A surface of exposed nonpolar side chains and open loops poses a double chemical problem: a binder must cover the greasy patches while giving hydrogen-bond partners to the backbone groups it takes away from water. Such was the site on the target, an excisionase family DNA binding protein from Micromonosporaceae.

Target sequence: MWTEERIRALGAVTTVATAASIFAISRSTAYELVQLNEFPVPVLRFGSRYRVPVAAIIAALHMAPAADSEEPHRTT

Starting nanobody (VHH): EVQLVESGGGLVQAGESLRLSCAASGSRLALIIVGWYRQPPGKQREGVAAIIGDGSPNYAESVKGRFAISKANAKNTVYLQMNSLRPEDTAVYYCKVYLQNRDYWGQGTQVTVSS

Structure prediction before any mutation:
Amino acid sequence: MWTEERIRALGAVTTVATAASIFAISRSTAYELVQLNEFPVPVLRFGSRYRVPVAAIIAALHMAPAADSEEPHRTT
Amino acid sequence: EVQLVESGGGLVQAGESLRLSCAASGSRLALIIVGWYRQPPGKQREGVAAIIGDGSPNYAESVKGRFAISKANAKNTVYLQMNSLRPEDTAVYYCKVYLQNRDYWGQGTQVTVSS
């Protein structure tokens, strides 16, 4: 189970495979989305490898509804 | 650009069920971070249900056990099954998709529950 603490522990960037696990999608689907430029967050290329910014993953996860009914960080 | 169209709203009696649909344009798998929101009359828009990928859904406490979010990725569509509807569920219901630093919203579908 991915918690925000475990995600932040990945460092500044992670792999597409790890990001796929966080977003609960298969590795094959994740690489297909990268090729289509439709992965949920930006993907960076370093040489021949892809990297996913961990901060972008955290930001995307914060857009999901919380268990409480208010979203104080969603205004403006 | 992602375009979202909600459907399935209407007028129902308390205790009845409705299923809302939100169809996204295209055949792409862009519906990874997706949820349903509602805006009751005279109130702020509030989160109702969300799902990330094929993971476990999240629900607002007021709808747990009554509402269920699901997806059909092959149809690029997300659903909200609303059971045991109550008058306080009356609202305009919106779907939202988060993709690459942008929120995409549908125009909404009205749900009215009479007692």
């Amino acid at each position: 189970m991915w918690t925000e603490e475990r995600i932040r522990a990945l460092g500044a960037v992670t792999t597409v495979a790890t990001a796929a696990s966080i977003f609960a999608i298969s590795r094959s689907t994740a690489y297909e989305l990268v090729q289509l430029n439709e992965f949920p967050v930006p993907v960076l290329r370093f040489g021949s490898r892809y990297r996913v910014p961990v901060a972008a993953i955290i930001a995307a996860l914060h857009m999901a509804p919380a268990a409480d009914s208010e979203e104080p960080h969603r205004t403006t | 650009e992602v375009q979202l169209v909600e459907s399935g709203g209407g007028l129902v009696q308390a205790g009845e069920s409705l299923r809302l649909s939100c169809a996204a344009s295209g055949s792409r798998l862009a519906l990874i971070i997706v949820g349903w929101y509602r805006q009751p009359p005279g109130k702020q828009r509030e989160g109702v249900a969300a799902i990330i990928g094929d993971g476990s859904p999240n629900y607002a406490e007021s709808v747990k056990g009554r509402f269920a979010i699901s997806k059909a990725n092959a149809k690029n569509t997300v659903y909200l099954q609303m059971n045991s509807l109550r008058p306080e569920d009356t609202a305009v219901y919106y779907c939202k998709v988060y993709l690459q630093n942008r929120d995409y919203w549908g125009q909404g579908t009205q749900v009215t529950v009479s007692s």

All structures and outcomes here were computed, and none came from an assay. Residues are numbered sequentially along each chain, without an antibody scheme.

The starting nanobody was the first working design. Its I32, I33 and I52 covered a patch formed by target F23, I25, L33 and P40, while its Y98 lay against target A60 and M63.

The model indicated that D to T at position 54, in CDR2, weakened the interface. Binder D54 had shared a main-chain hydrogen bond with target A24, whereas the variant could not be placed reliably. Threonine, branched close to the backbone, may have suited this loop poorly.

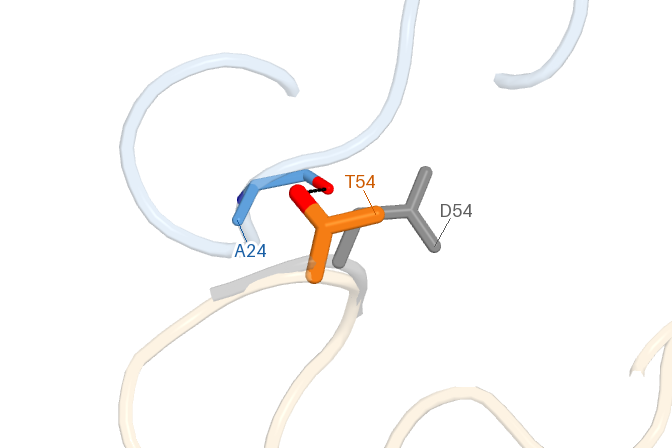
D to T at position 54 is shown near target A24, with the old side chain gray, the new one orange and the target blue. Here and below, any dashes link polar atoms that lie close in one sampled model; the text follows the consensus of the predictions, so the two can differ.

The binder with L to G at position 29, in CDR1, was predicted to outbind the working design, and replaced it. Leucine had rested on target L33, which glycine only grazed. However, binder S27 now met target E38, and binder R28 gained a backbone hydrogen bond to it, although binder Y37 and Q100 lost bonds to target M63 and N37. Removing the side chain probably let the loop settle differently.

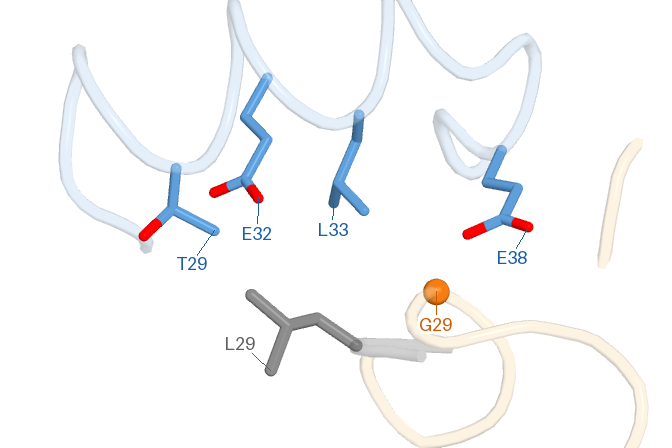
L to G at position 29 is shown with target T29, E32, L33 and E38.

The next design modeled D to L at position 54, which appeared to impair binding. The main-chain bond to target A24 survived, so the contacts did not explain the loss.

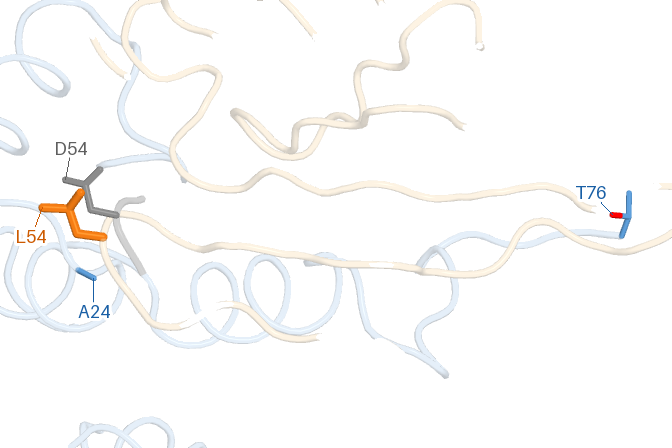
D to L at position 54 is shown with target A24 and T76.

For predicted binding, D to G at position 54 was harmful. The main-chain bond moved from target A24 to F23, and binder I32 left target I25, despite gains elsewhere. With threonine, leucine and glycine all inferior, aspartate's shape or charge seemed to matter even though its contact used the backbone.

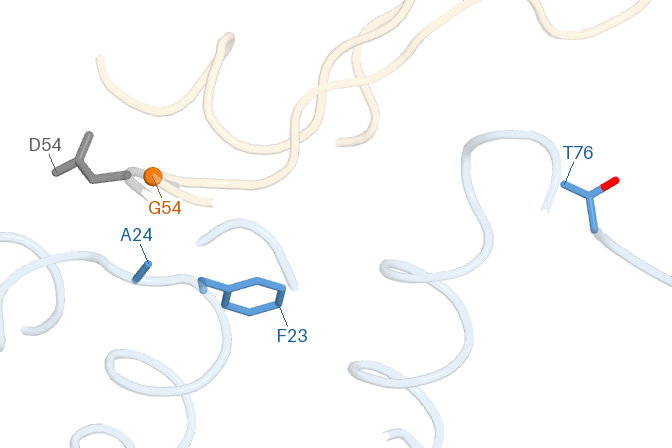
D to G at position 54 is shown with target F23, A24 and T76.

Together, G to F at position 29 and G to A at position 55 made the nanobody a poorer predicted binder. Phenylalanine reached target L33 and L36, but the pose shifted and binder S27 and R28 lost their hold on target E38. Position 55 still only brushed target A24. The added nonpolar contact may have come at the expense of loop placement.

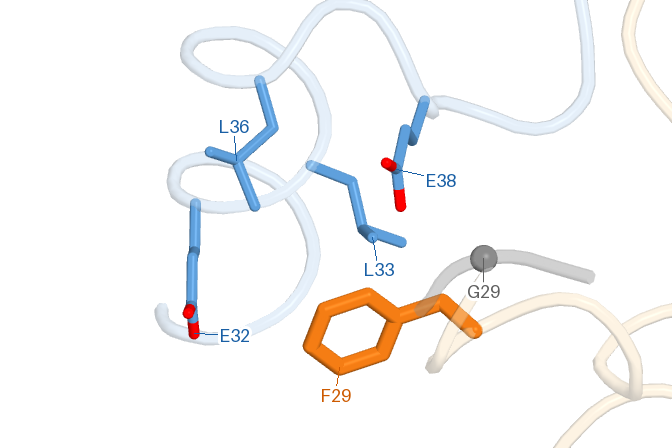
G to F at position 29 is shown with target E32, L33, L36 and E38.

Between the working design and a variant with N to K at position 58, the better predicted binder was the variant, which was carried forward. This CDR2 asparagine had no steady partner and lysine merely skimmed target A67, leaving the gain unexplained.

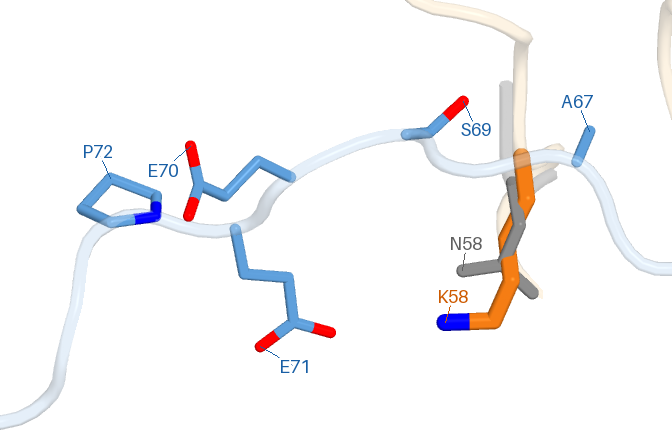
N to K at position 58 is shown with target A67 and S69 through P72.

According to the model, S to D at position 27 with R to Y at position 28 greatly weakened the interface. Both original residues had engaged target E38, and binder R28 also formed a salt bridge with target E32. No dependable pose remained. Adding negative charge and removing positive charge beside glutamates was plausibly unfavorable, though the effects were not separated.

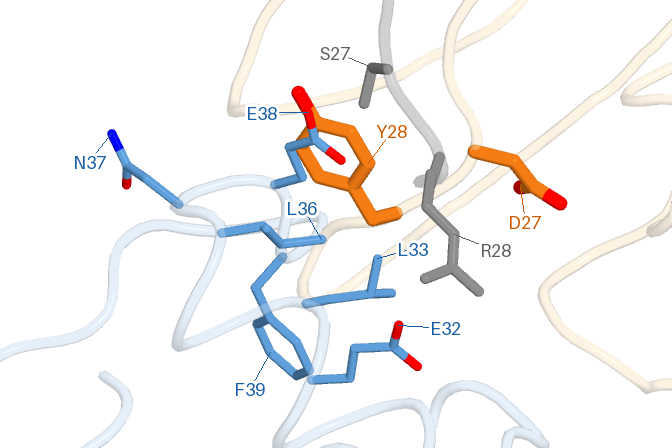
S to D at position 27 and R to Y at position 28 are overlaid on the earlier pose, near target E32 and E38.

The binder with L to I at position 99, in CDR3, was predicted to fall far short of the working design. Leucine had leaned on target P40, while its isomer left the binding mode uncertain. The two are similarly nonpolar, which pointed to the position of the branch.

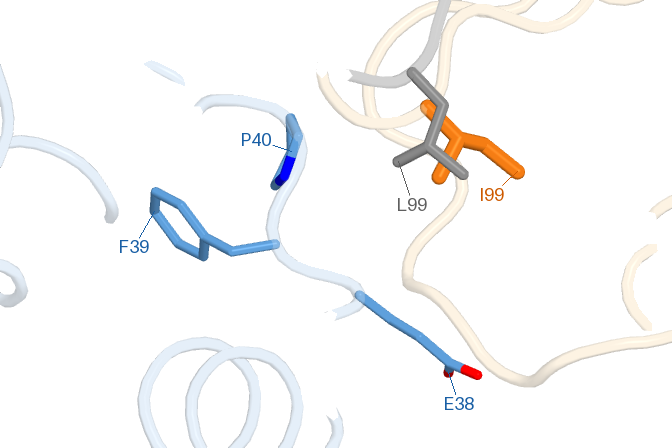
L to I at position 99 is overlaid on the earlier pose, near target E38, F39 and P40.

Modeled next were A to P at position 30 and Q to N at position 100, which appeared to enhance binding and were kept. Proline lightly met target T29 and L33, where alanine had no steady contact. Binder N100 retained the main-chain bond to target P40 and now bonded target F39 backbone to backbone. Binder R28 exchanged its salt bridge for packing against target L36, binder G29 gained a backbone bond to target E38, and binder I32 met target L33. A stiffer CDR1, a shorter CDR3 amide, or both could have been responsible.

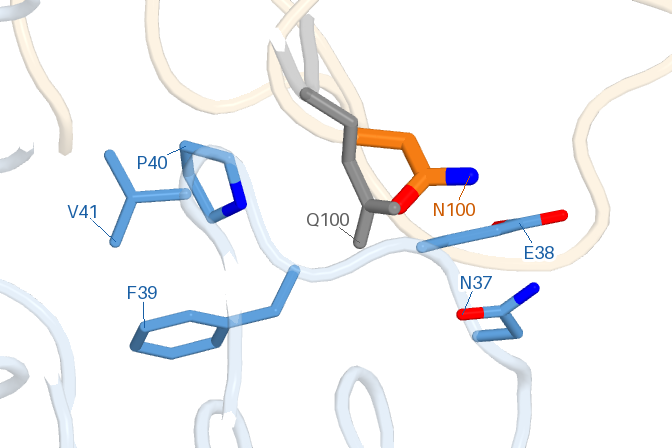
Q to N at position 100 is shown with target N37 through V41.

In this new background, L to I at position 99 was very harmful to predicted binding. Leucine now lay against target E38, and isoleucine again gave no trustworthy placement. Branching near the backbone may have disturbed the neighboring main-chain bonds.

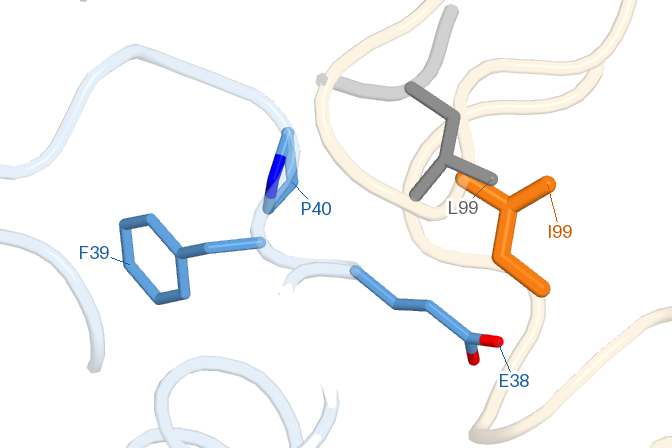
L to I at position 99 is superimposed on the preceding pose, beside target E38, F39 and P40.

Combining R to L at position 28 with A to R at position 50 made predicted binding much worse. Binder L28 lost arginine's packing against target L36 and its bond to target E38. In CDR2, R50 reached target P65 as well as A64, but binder N100 and N101 lost main-chain bonds to target F39 and P40, respectively.

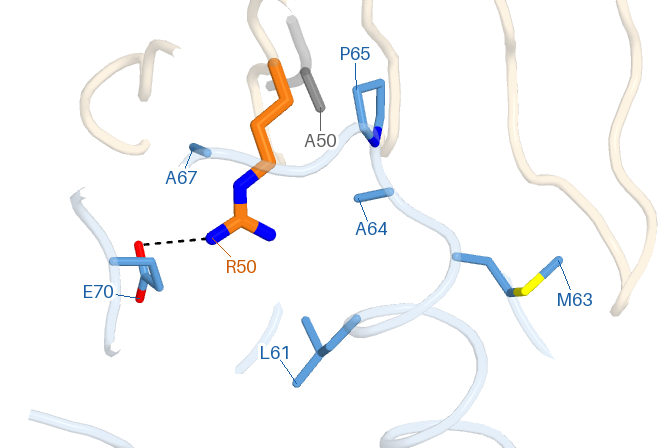
A to R at position 50 is shown with target L61, M63, A64 and P65.

Between the working design and a variant with only R to L at position 28, the better predicted binder was by far the working design. Without the arginine that had engaged target L36 and E38, no convincing pose emerged. This mutation alone could therefore have accounted for the preceding loss.

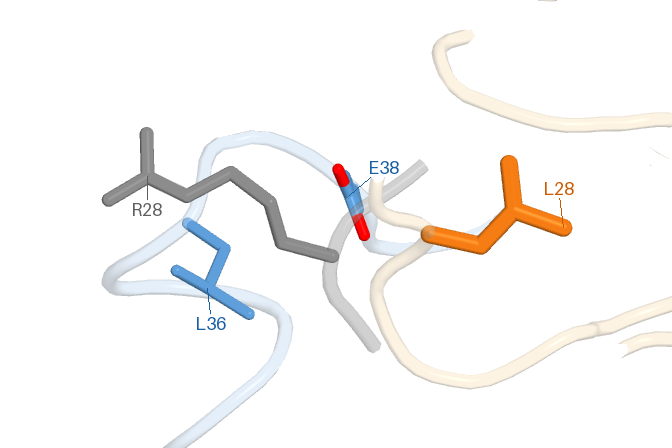
R to L at position 28 is overlaid on the earlier pose, near target L36 and E38.

The model indicated that G to A at position 55 left the interface about as strong, and the mutation was not kept. Either residue only brushed target A24. This tolerance suggested that phenylalanine at position 29 had been the liability when the two were paired.

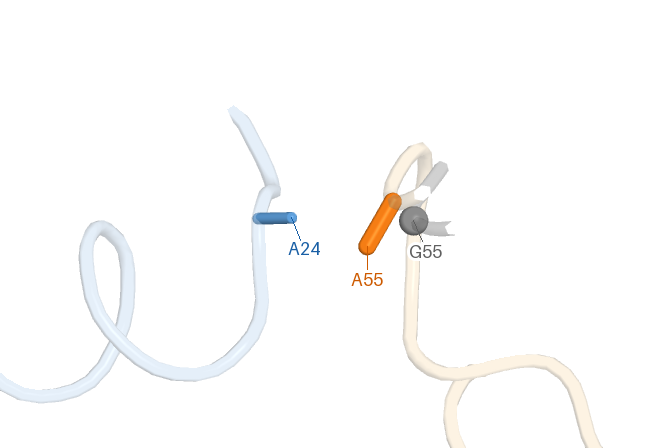
G to A at position 55 is shown with target A24.

The binder with V to Y at position 34 roughly matched the working design in predicted binding and was set aside. Neither CDR1 residue steadily touched the target, and new contacts from binder P30 to target L33 and binder N100 to target N37 brought no clear benefit.

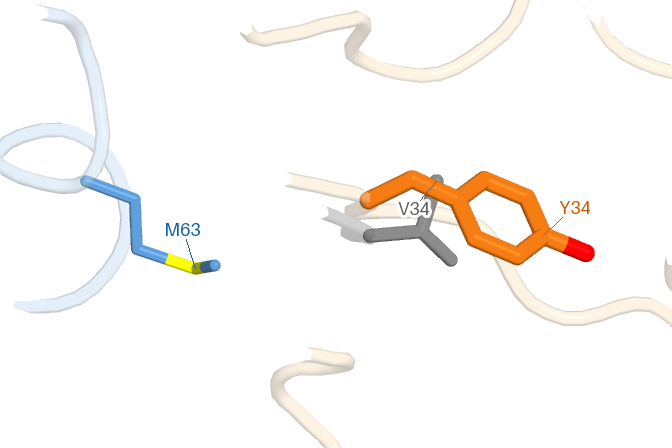
V to Y at position 34 is shown with target M63.

Another design modeled A to R at position 50 with N to G at position 101, and the pair appeared to enhance binding and was adopted. Arginine kept alanine's contact with target A64 and added a hydrogen bond to the backbone of target L61. In CDR3, glycine gave up asparagine's contact with target P42 but preserved the main-chain bond to target P40. The new bond was a plausible contributor, although neither mutation was tried alone.

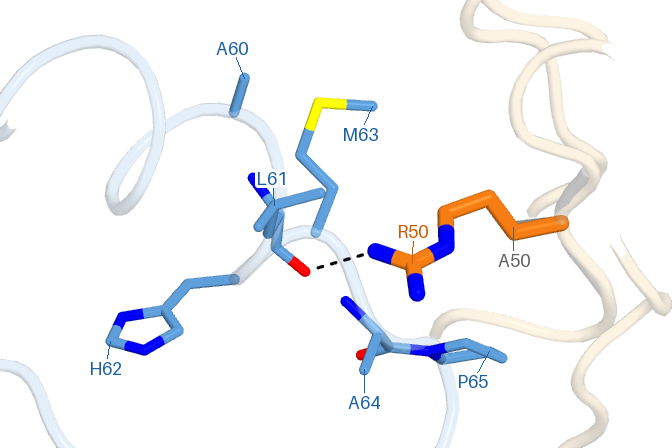
A to R at position 50 is shown with target A60 through P65.

For predicted binding, G to V at position 29 was very harmful. Binder positions 28 and 29 both lost their backbone bonds to target E38, and valine found no steady partner. As with leucine and phenylalanine, a side chain here seemed to obstruct that arrangement.

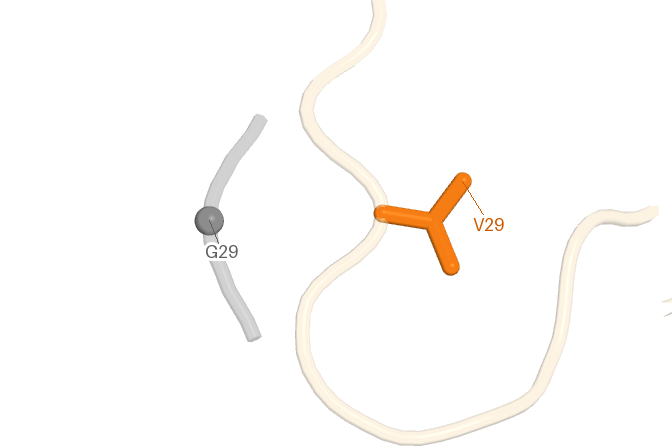
G to V at position 29 is shown with the old binder laid onto the new pose and no target residue close enough to draw.

Together, R to I at position 28 and Y to Q at position 98 made the nanobody a far poorer predicted binder. Isoleucine only grazed target E38, losing arginine's bond there and its contact with target L36. Glutamine kept tyrosine's contact with target A60 but not with M63, which also lost its bond from binder Y37. Either mutation could have contributed.

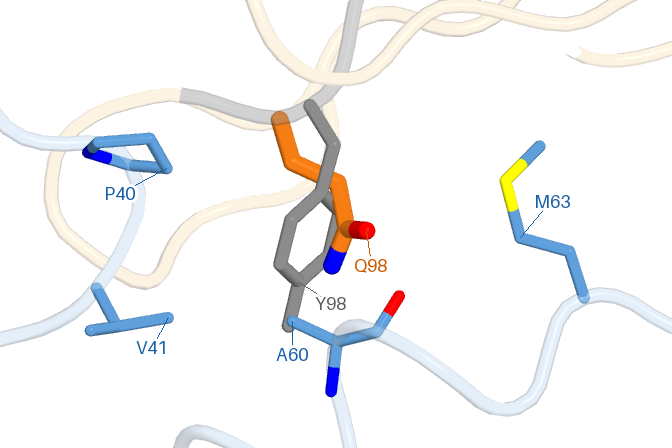
Y to Q at position 98 is shown with target P40, V41, A60 and M63.

The best design overall carried G29, P30, R50, K58, N100 and G101. It was predicted to bind far better than the starting nanobody, through a confidently modeled interface.

Final sequence: EVQLVESGGGLVQAGESLRLSCAASGSRGPLIIVGWYRQPPGKQREGVARIIGDGSPKYAESVKGRFAISKANAKNTVYLQMNSLRPEDTAVYYCKVYLNGRDYWGQGTQVTVSS

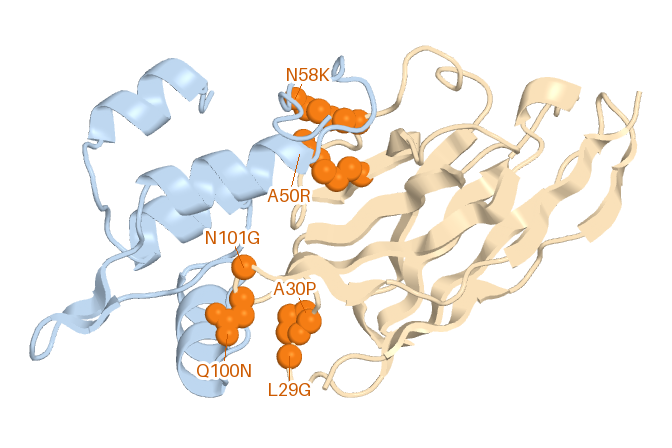
The whole final complex is shown with the target pale blue, the binder pale orange and side chains that differ from the start as orange spheres.

For this target, the predictions favored a nonpolar center bordered by backbone hydrogen bonds. Binder I32, I33 and I52, never varied, covered the patch around target F23 and P40, and aromatic Y98 covered target A60 and M63. Around them, the binder did best with arginine at 28 and glycine at 29 to engage target E38, aspartate at 54 beside target A24, and leucine at 99 next to the main-chain bonds from N100 and G101 to target F39 and P40. Binder P30, R50, N100 and G101 were supported only as members of pairs, and K58 without a clear structural reason. The predictions argued against bulk at 29, isoleucine at 99, and trading the charged residues at 28 and 54 for the neutral ones tried.